# Nanobody design against branched-chain-amino-acid aminotransferase-like protein 2

The binder covers a patch of branched-chain-amino-acid aminotransferase-like protein 2 where two helices, a short stretch of strand and nearby loops come together. Much of this surface is nonpolar, with arginine and histidine side chains adding polar character. Every structure and binding outcome described here comes from computation, not from experiment.

Target sequence: MPALDPALYRDGVRLHLCGTRLAGQPQLAGIKHLNRLEQVLARAEWNDPAIAEGLLCDMHGNAVSATAANLFAVIDGVPVTPALERCGVAGVLRAELLEAFPRVAVRDLPLAECLAASELFLSSGVRGILPVQAVGDRVFVPGPVTRAMQAHWRGLGFPTEQA

Starting nanobody (VHH): QVQLVESGGGLVQAGGSLKVSCAASGRSVSLYAMAWFRQAPGKEREFVSGISMTGSTEYADSVKGRFTISRDNTKNTVSLQMDSLKPEDTAVYYCAASDDFRADLRVESDYDYWGQGTQVTVSS

The predicted pose of the binder on its target:
Amino acid sequence: MPALDPALYRDGVRLHLCGTRLAGQPQLAGIKHLNRLEQVLARAEWNDPAIAEGLLCDMHGNAVSATAANLFAVIDGVPVTPALERCGVAGVLRAELLEAFPRVAVRDLPLAECLAASELFLSSGVRGILPVQAVGDRVFVPGPVTRAMQAHWRGLGFPTEQA
Amino acid sequence: QVQLVESGGGLVQAGGSLKVSCAASGRSVSLYAMAWFRQAPGKEREFVSGISMTGSTEYADSVKGRFTISRDNTKNTVSLQMDSLKPEDTAVYYCAASDDFRADLRVESDYDYWGQGTQVTVSS
């Protein structure tokens, strides 16, 4: 995986809000599988190289994840990550963050609440923790929760962040 | 569960310096907001200094400019360097920790984990 521009770890990535929805498949939810049709359709929704990922929702309008990363939102000072019981893929970095920060809430995250969050960030084992600066026209700023989690991941010896 | 043990207290003359340390075990200090509180005889326990998960620091007005809080993730410690000590700084100093991102560094009830304290005595 090529190294990302360090400015993306500082300022955040831009997301496309996908029209493609994740279908519920309880036996597959939370696990990585090779069926990527939804991700292929979602990725086809944009070709602007300035957009790093797409934000995916389920059929009920809850935000679930990015196209290749797990999603975290900060709501009233509390970090929240979407529940993955019905759809989505639970990544290893997400699991590490849930263990290290037990006050992270795991629940459904309606899209409107996600877009009203004070911070958004993505997690993946390959890229680490990337703040989100925009979802479509909605703007976000990296904040103290994002910085604390980036610092934790860096302290485990995965230096994916450069200032 | 984090466990906290303070050390480095003692007797010092007014105008002197002392460093107290808080050693954490069980979990990394980087996962917590950390603070020093103190309690003089017959008084309520009061905030002295705090350091957030991201390294932001706060100080009570009575100690600002004289005390410095620092965190050492390698040693898993939080320390309070106390300079220009006054007799009114005499107290038991307590280390406290919170894993809640909403915790106010200055608010005693926002901390769930506490050490047993170390005595600092400043003679005139």

Numbering runs sequentially along each chain and follows no antibody scheme.

In the starting model, the binder's CDR3 places Phe101 against target Pro79, Phe101, Val145, Ala148 and Met149 (both chains have a Phe101). Binder Asp99, Asp100 and Asp112 form salt bridges with target Arg103, while binder Arg102 lies along target Gly77 and Val78. In CDR1, Arg27 hydrogen-bonds to the backbone of target Ala100, and Leu31 touches target Phe101 and His152. In CDR2, Met53 and Thr54 rest on the target helix around Ala148.

Each round applies its swaps to the current lead, which at first is this starting design.

## Round 1: T54Y, D100Q

The T54Y and D100Q variant is predicted to engage the target far less strongly than the current lead. Binder Thr54 originally fits against target Pro144, Arg147 and Ala148, and Asp100 pairs with target Arg103. The variant has no reliable bound position, possibly because tyrosine crowds the helix or because glutamine lacks the charge for a salt bridge.

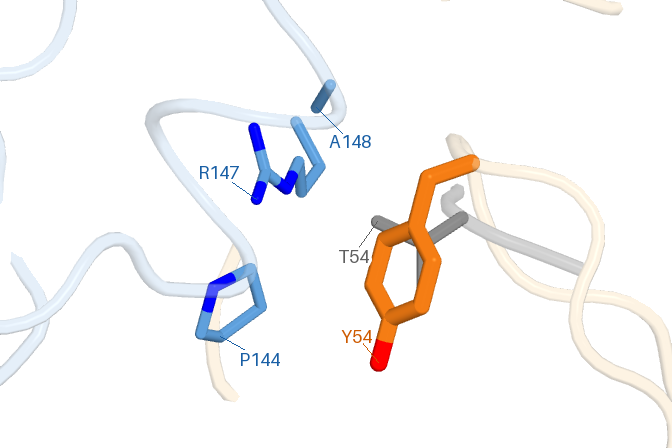
T54Y beside target Pro144, Arg147 and Ala148, with the old side chain gray, the new one orange and target residues blue. Throughout, dashed lines are the polar contacts of just the one model drawn; only those that persist from model to model count as bonds in the text.

## Round 2: M53F, T54I, F101L

Under M53F, T54I and F101L, predicted affinity drops sharply. In the lead, all these binder positions touch target Ala148, but the variant cannot be placed with confidence. Enlarging the CDR2 side chains while shrinking the CDR3 aromatic may spoil their shared fit on the helix.

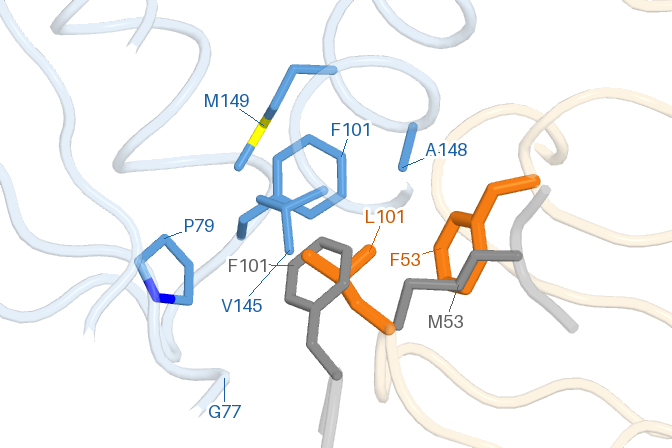
F101L and M53F near target Pro79, Phe101, Val145 and Ala148.

## Round 3: D99G, D100P, F101I

With D99G, D100P and F101I, the binder is expected to grip the target much worse. The swaps remove acidic partners of target Arg103 along with the ring covering the nonpolar patch, and no convincing complex emerges. Flexible glycine and rigid proline could also reshape CDR3.

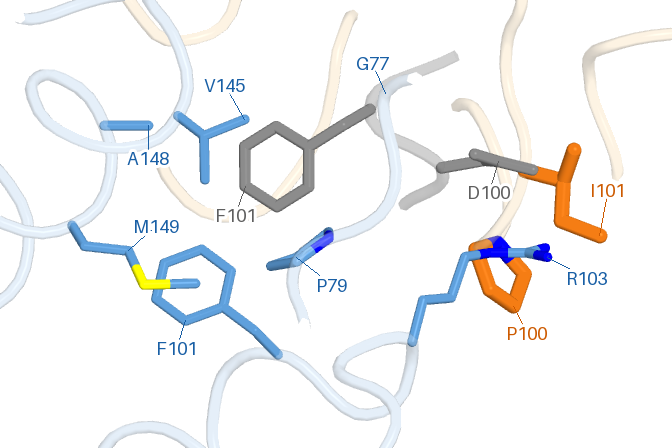
F101I and D100P laid onto the earlier design's pose, near target Pro79, Phe101 and Arg103.

## Round 4: R27Y, L31G, D112Q

Judged against the current lead, the R27Y, L31G and D112Q variant has a far looser modelled hold. Its placement is uncertain. Glycine has no side chain to replace leucine against target Phe101 and His152, glutamine cannot form the salt bridge to target Arg103, and tyrosine may miss the backbone of target Ala100.

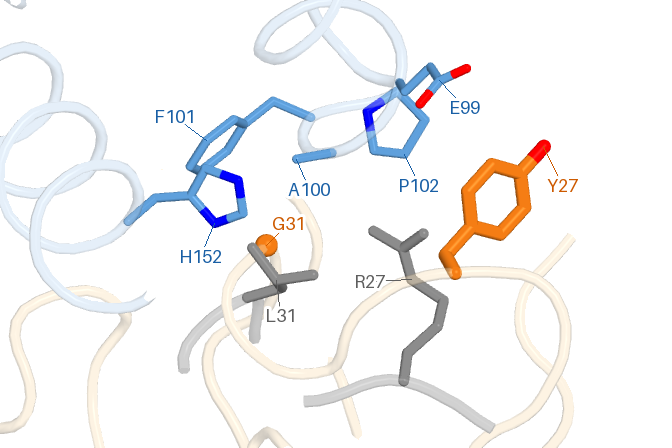
L31G and R27Y near target Ala100, Phe101 and His152.

## Round 5: R27T, L31K, F101N

When R27T, L31K and F101N are modelled, the complex is greatly destabilized. No dependable arrangement remains to inspect. Binder Leu31 and Phe101 both touch target Phe101 in the lead, and burying charged lysine or polar asparagine there is probably costly.

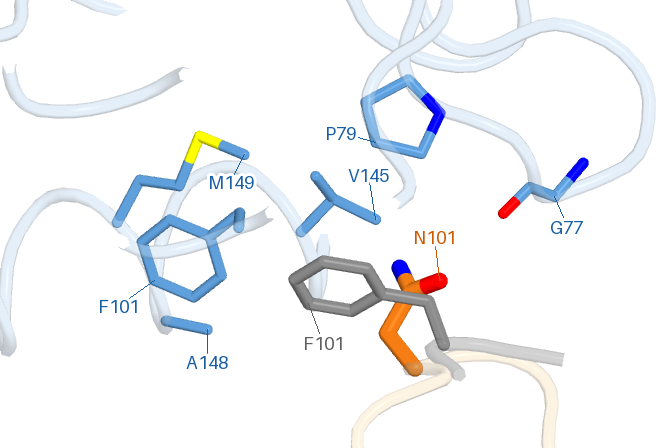
F101N laid onto the earlier design's pose, near target Pro79, Phe101 and Val145.

## Round 6: L31M, D99Y

The L31M and D99Y variant is computed to engage the target far more weakly than the current lead. Methionine stays nonpolar but lacks the branched shape that meets target Phe101 and His152, while tyrosine trades a salt bridge to target Arg103 for bulk. With the binding geometry unresolved, either swap could be responsible.

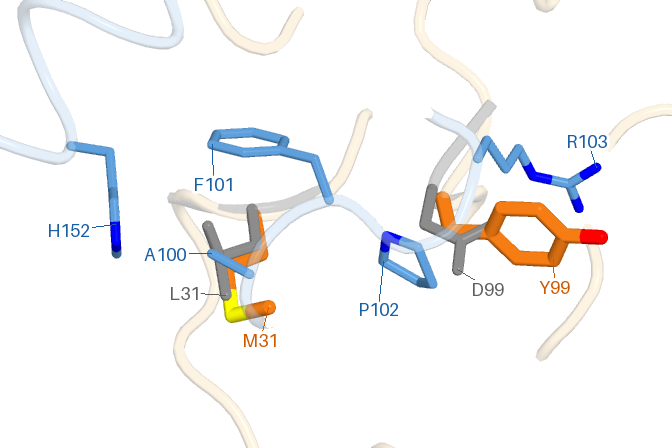
L31M and D99Y laid onto the earlier design's pose, near target Phe101, Arg103 and His152.

## Round 7: S30H, T54A, V107R

Under S30H, T54A and V107R, predicted affinity goes up, and the variant becomes the current lead. Binder Ser30 has no stable contact, whereas His30 rests against target His152 and hydrogen-bonds to it. The smaller Ala54 retains only target Arg147, binder Phe101 loses touch with target Ala148, and binder position 107 stays off the interface. The histidine pairing is a plausible source of the gain, though it is not tested alone.

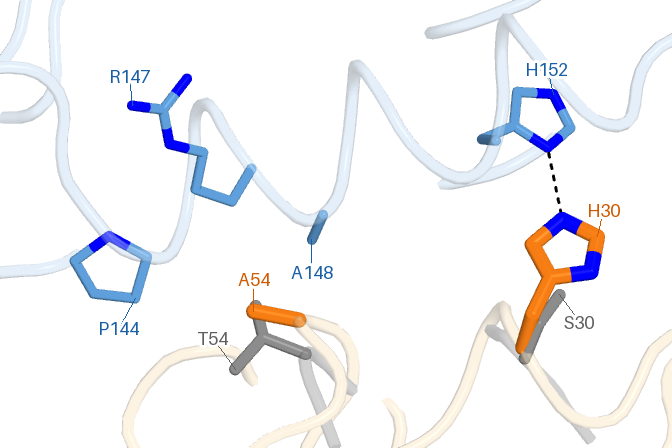
T54A and S30H near target Pro144, Arg147, Ala148 and His152.

## Round 8: S28P, E108A

With S28P and E108A, the binder is predicted to grip the target better, and both swaps carry forward. Neither position makes a lasting contact before or after, so direct contacts do not explain the gain. Elsewhere, binder Phe101 regains target Ala148, and binder Arg102 sits close to the similarly charged target Arg103. Proline might help by stiffening CDR1.

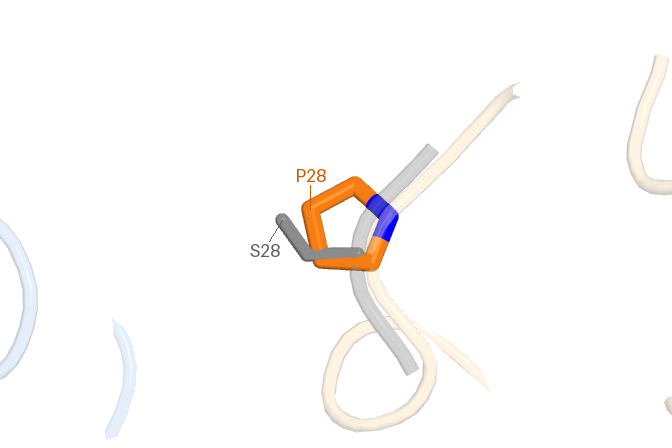
S28P, with no target residue close enough to be drawn.

## Round 9: D100A, R102T

Compared with the current lead, the D100A and R102T variant has a looser computed hold. Binder Ala100 still touches target Arg103 but forms no salt bridge, and Thr102 keeps target Gly77 while losing Val78. Binder Phe101 exchanges target Ala148 for Arg103, and binder Met53 picks up that alanine. Removing the repulsion between the arginines apparently does not cover the losses.

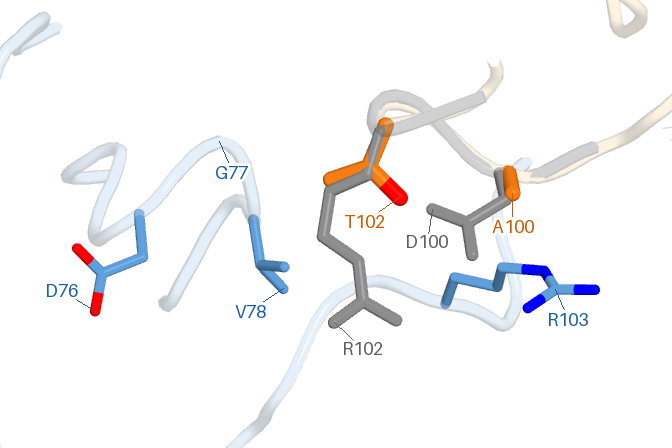
R102T and D100A near target Gly77, Val78 and Arg103.

## Round 10: F101I, R102G

Modelling F101I and R102G strongly destabilizes the complex. The binder finds no well-defined position. Isoleucine probably cannot span target Pro79 and the neighbouring helices as the flat phenyl ring does, and glycine removes the side chain lying along target Gly77 and Val78.

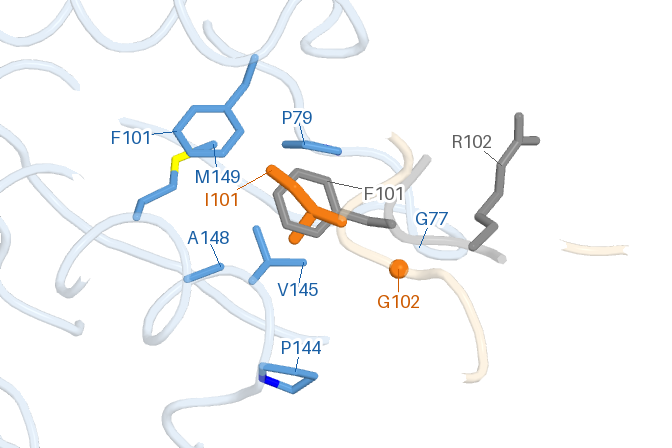
F101I and R102G near target Gly77, Pro79, Phe101 and Val145.

## Round 11: A54D, S98T, Y111F

The A54D, S98T and Y111F variant is predicted to engage the target more strongly than the current lead, and replaces it. Binder Ala54 by now touches target Pro144 and Arg147, and Asp54 extends this to Ala148. A negative charge may suit the neighbourhood of target Arg147, although no salt bridge appears.

Binder Thr98 newly grazes target Arg103, Phe111 stays off the interface like the tyrosine before it, and binder Phe101 loses target Met149. The gain cannot be assigned to a single swap.

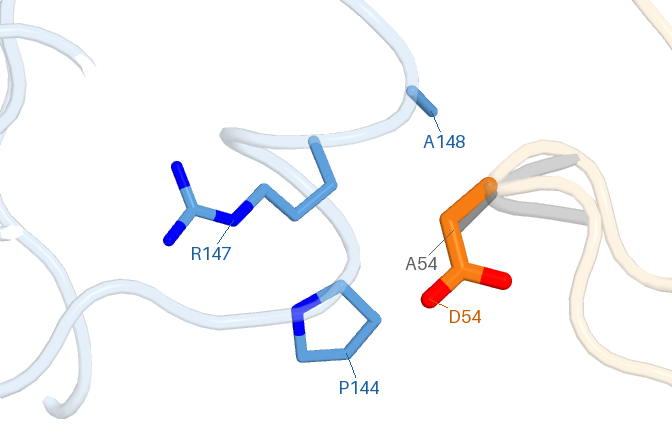
A54D beside target Pro144, Arg147 and Ala148.

## Round 12: H30N, D54S, D99Y

Under H30N, D54S and D99Y, computed affinity falls steeply. The binder gives up the ring that meets target His152 and acidic groups near target Arg147 and Arg103, and its docking becomes unreliable. D99Y also features in the loss in round 6, which casts suspicion on it without isolating it.

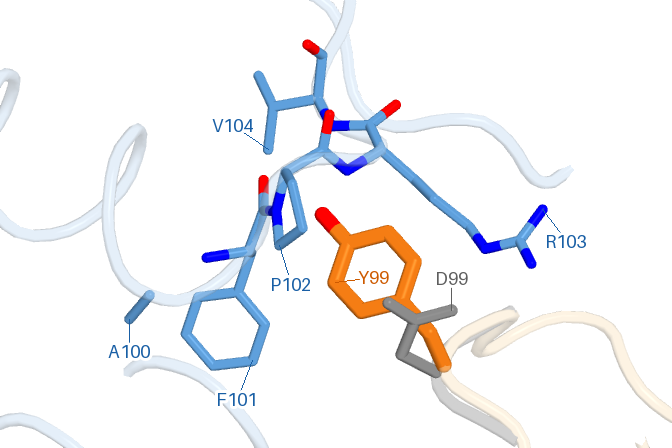
D99Y laid onto the earlier design's pose, near target Phe101, Pro102 and Arg103.

## Round 13: R27Q, L31D, F101L

With R27Q, L31D and F101L, the binder's expected grip is much worse. In the lead, binder Leu31 nestles against target Ala100, Phe101 and His152, a largely nonpolar setting likely to disfavor aspartate. The other swaps shorten contacting side chains, but the model is too uncertain to show their effects.

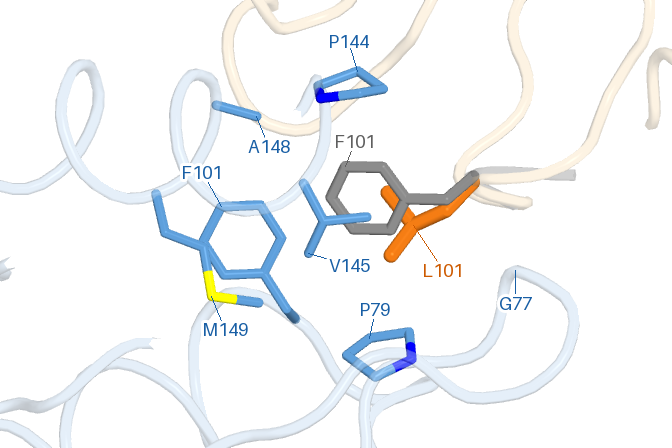
F101L laid onto the earlier design's pose, near target Pro79, Phe101, Val145 and Ala148.

## Round 14: R27K, L31G

Next to the current lead, the R27K and L31G variant has a far looser predicted hold. Although CDR3 is unchanged, no trustworthy complex forms, suggesting that CDR1 matters in its own right. Lysine keeps the charge but may not reproduce arginine's hydrogen bond to target Ala100, and glycine would leave a gap beside target Phe101.

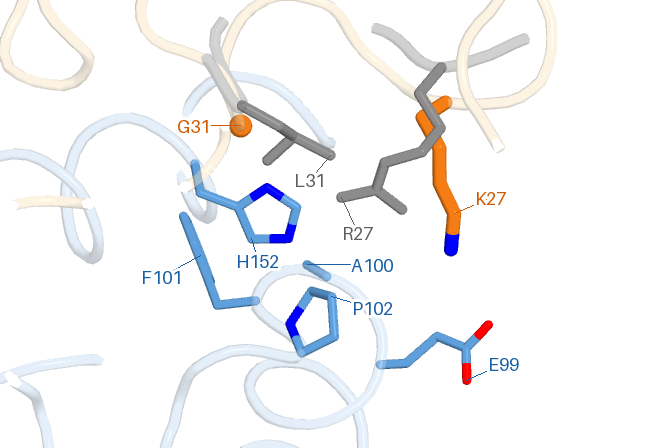
L31G and R27K near target Ala100, Phe101 and His152.

## Round 15: D54R, F101Y, D112F

When D54R, F101Y and D112F are modelled, the complex is severely destabilized. The new contacts cannot be read reliably, but each swap has a possible cost. Arginine brings positive charge toward target Arg147, tyrosine adds a hydroxyl to the nonpolar patch, and phenylalanine removes a salt bridge to target Arg103.

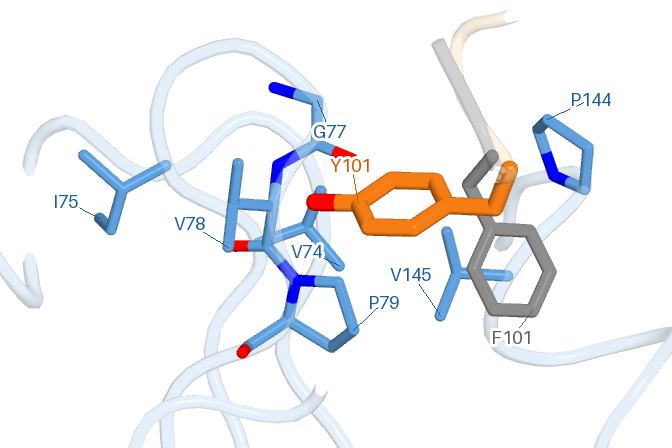
F101Y laid onto the earlier design's pose, near target Gly77, Val78, Pro79 and Val145.

## Round 16: L31F, D99S, D112R

The L31F, D99S and D112R variant is expected to engage the target far less strongly than the current lead. It settles into no clear binding mode. Target Arg103 loses binder Asp99 and Asp112 as partners and may repel the incoming arginine, while phenylalanine may be too large for the leucine's place.

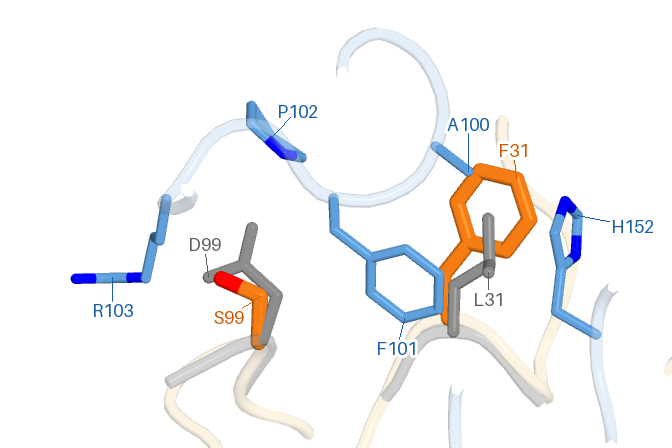
D99S and L31F laid onto the earlier design's pose, near target Phe101, Arg103 and His152.

## Round 17: R27W, D100Q

Under R27W and D100Q, predicted affinity goes down by a wide margin. The swaps replace the arginine bonded to the backbone of target Ala100 and an aspartate paired with target Arg103. Losing these polar links could explain the result, though the variant's orientation is in doubt.

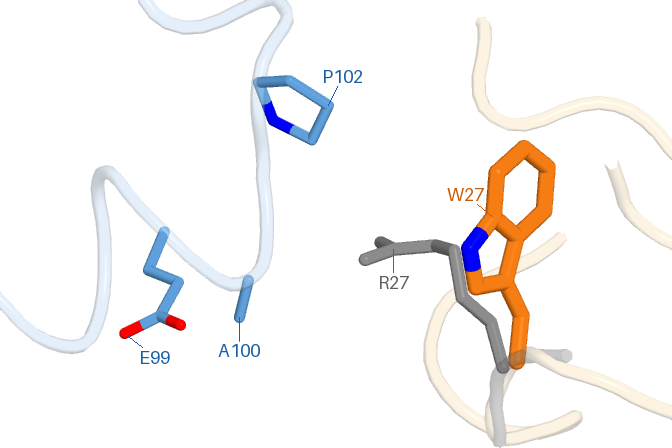
R27W laid onto the earlier design's pose, near target Glu99, Ala100 and Pro102.

## Round 18: D54L, T98I, D112G

With D54L, T98I and D112G, the modelled binder grips the target much worse. Binder Leu54 keeps the contacts with target Pro144, Arg147 and Ala148, and Ile98 still only brushes target Arg103. Gly112, however, loses the salt bridge to that arginine. This is the clearest visible cost, though removing the negative charge at binder position 54 may contribute.

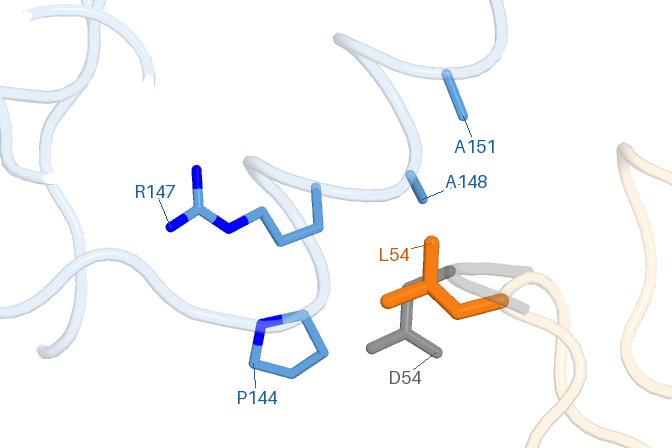
D54L near target Pro144, Arg147, Ala148 and Ala151.

## The resulting design

The best design is the round 11 variant, which carries S28P, S30H, T54D, S98T, V107R, E108A and Y111F relative to the start. It is predicted to bind far better than the starting nanobody, with moderate confidence in the modelled interface.

Final sequence: QVQLVESGGGLVQAGGSLKVSCAASGRPVHLYAMAWFRQAPGKEREFVSGISMDGSTEYADSVKGRFTISRDNTKNTVSLQMDSLKPEDTAVYYCAATDDFRADLRRASDFDYWGQGTQVTVSS

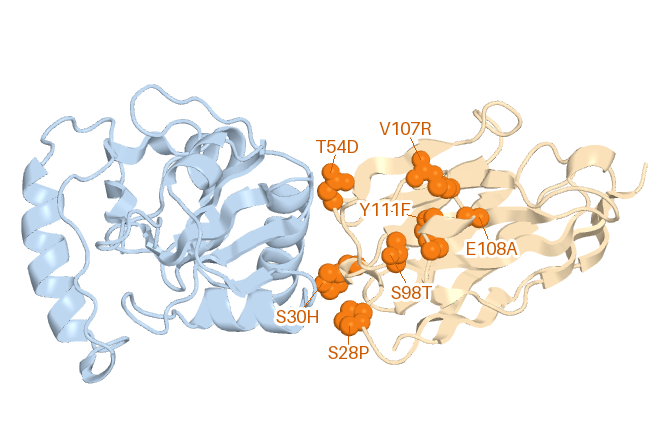
The whole final complex, with the target pale blue, the binder pale orange and side chains that differ from the start as orange spheres.

## What this target wants from a binder

Every round combines swaps, so preferences at single positions are inferences. The predictions favor a nonpolar core, with binder Phe101 against target Pro79, Phe101, Val145 and Ala148, and binder Leu31 against target Ala100, Phe101 and His152. Beside it, they favor aspartates at binder positions 99, 100 and 112, surrounding target Arg103 with negative charge.

Around this core, the preferred binder has Arg27 to hydrogen-bond to the backbone of target Ala100, His30 to pair with target His152, and the long Arg102 side chain along target Gly77 and Val78. A compact residue at binder position 54, aspartate in the best design, appears to suit the helix at target Arg147.

The predictions argue against removing the aspartates around target Arg103, adding bulk at binder position 54, or replacing binder Arg27, Leu31 or Phe101, even with similar residues. They favor keeping those contacts intact and making changes at the rim of the interface and beyond it.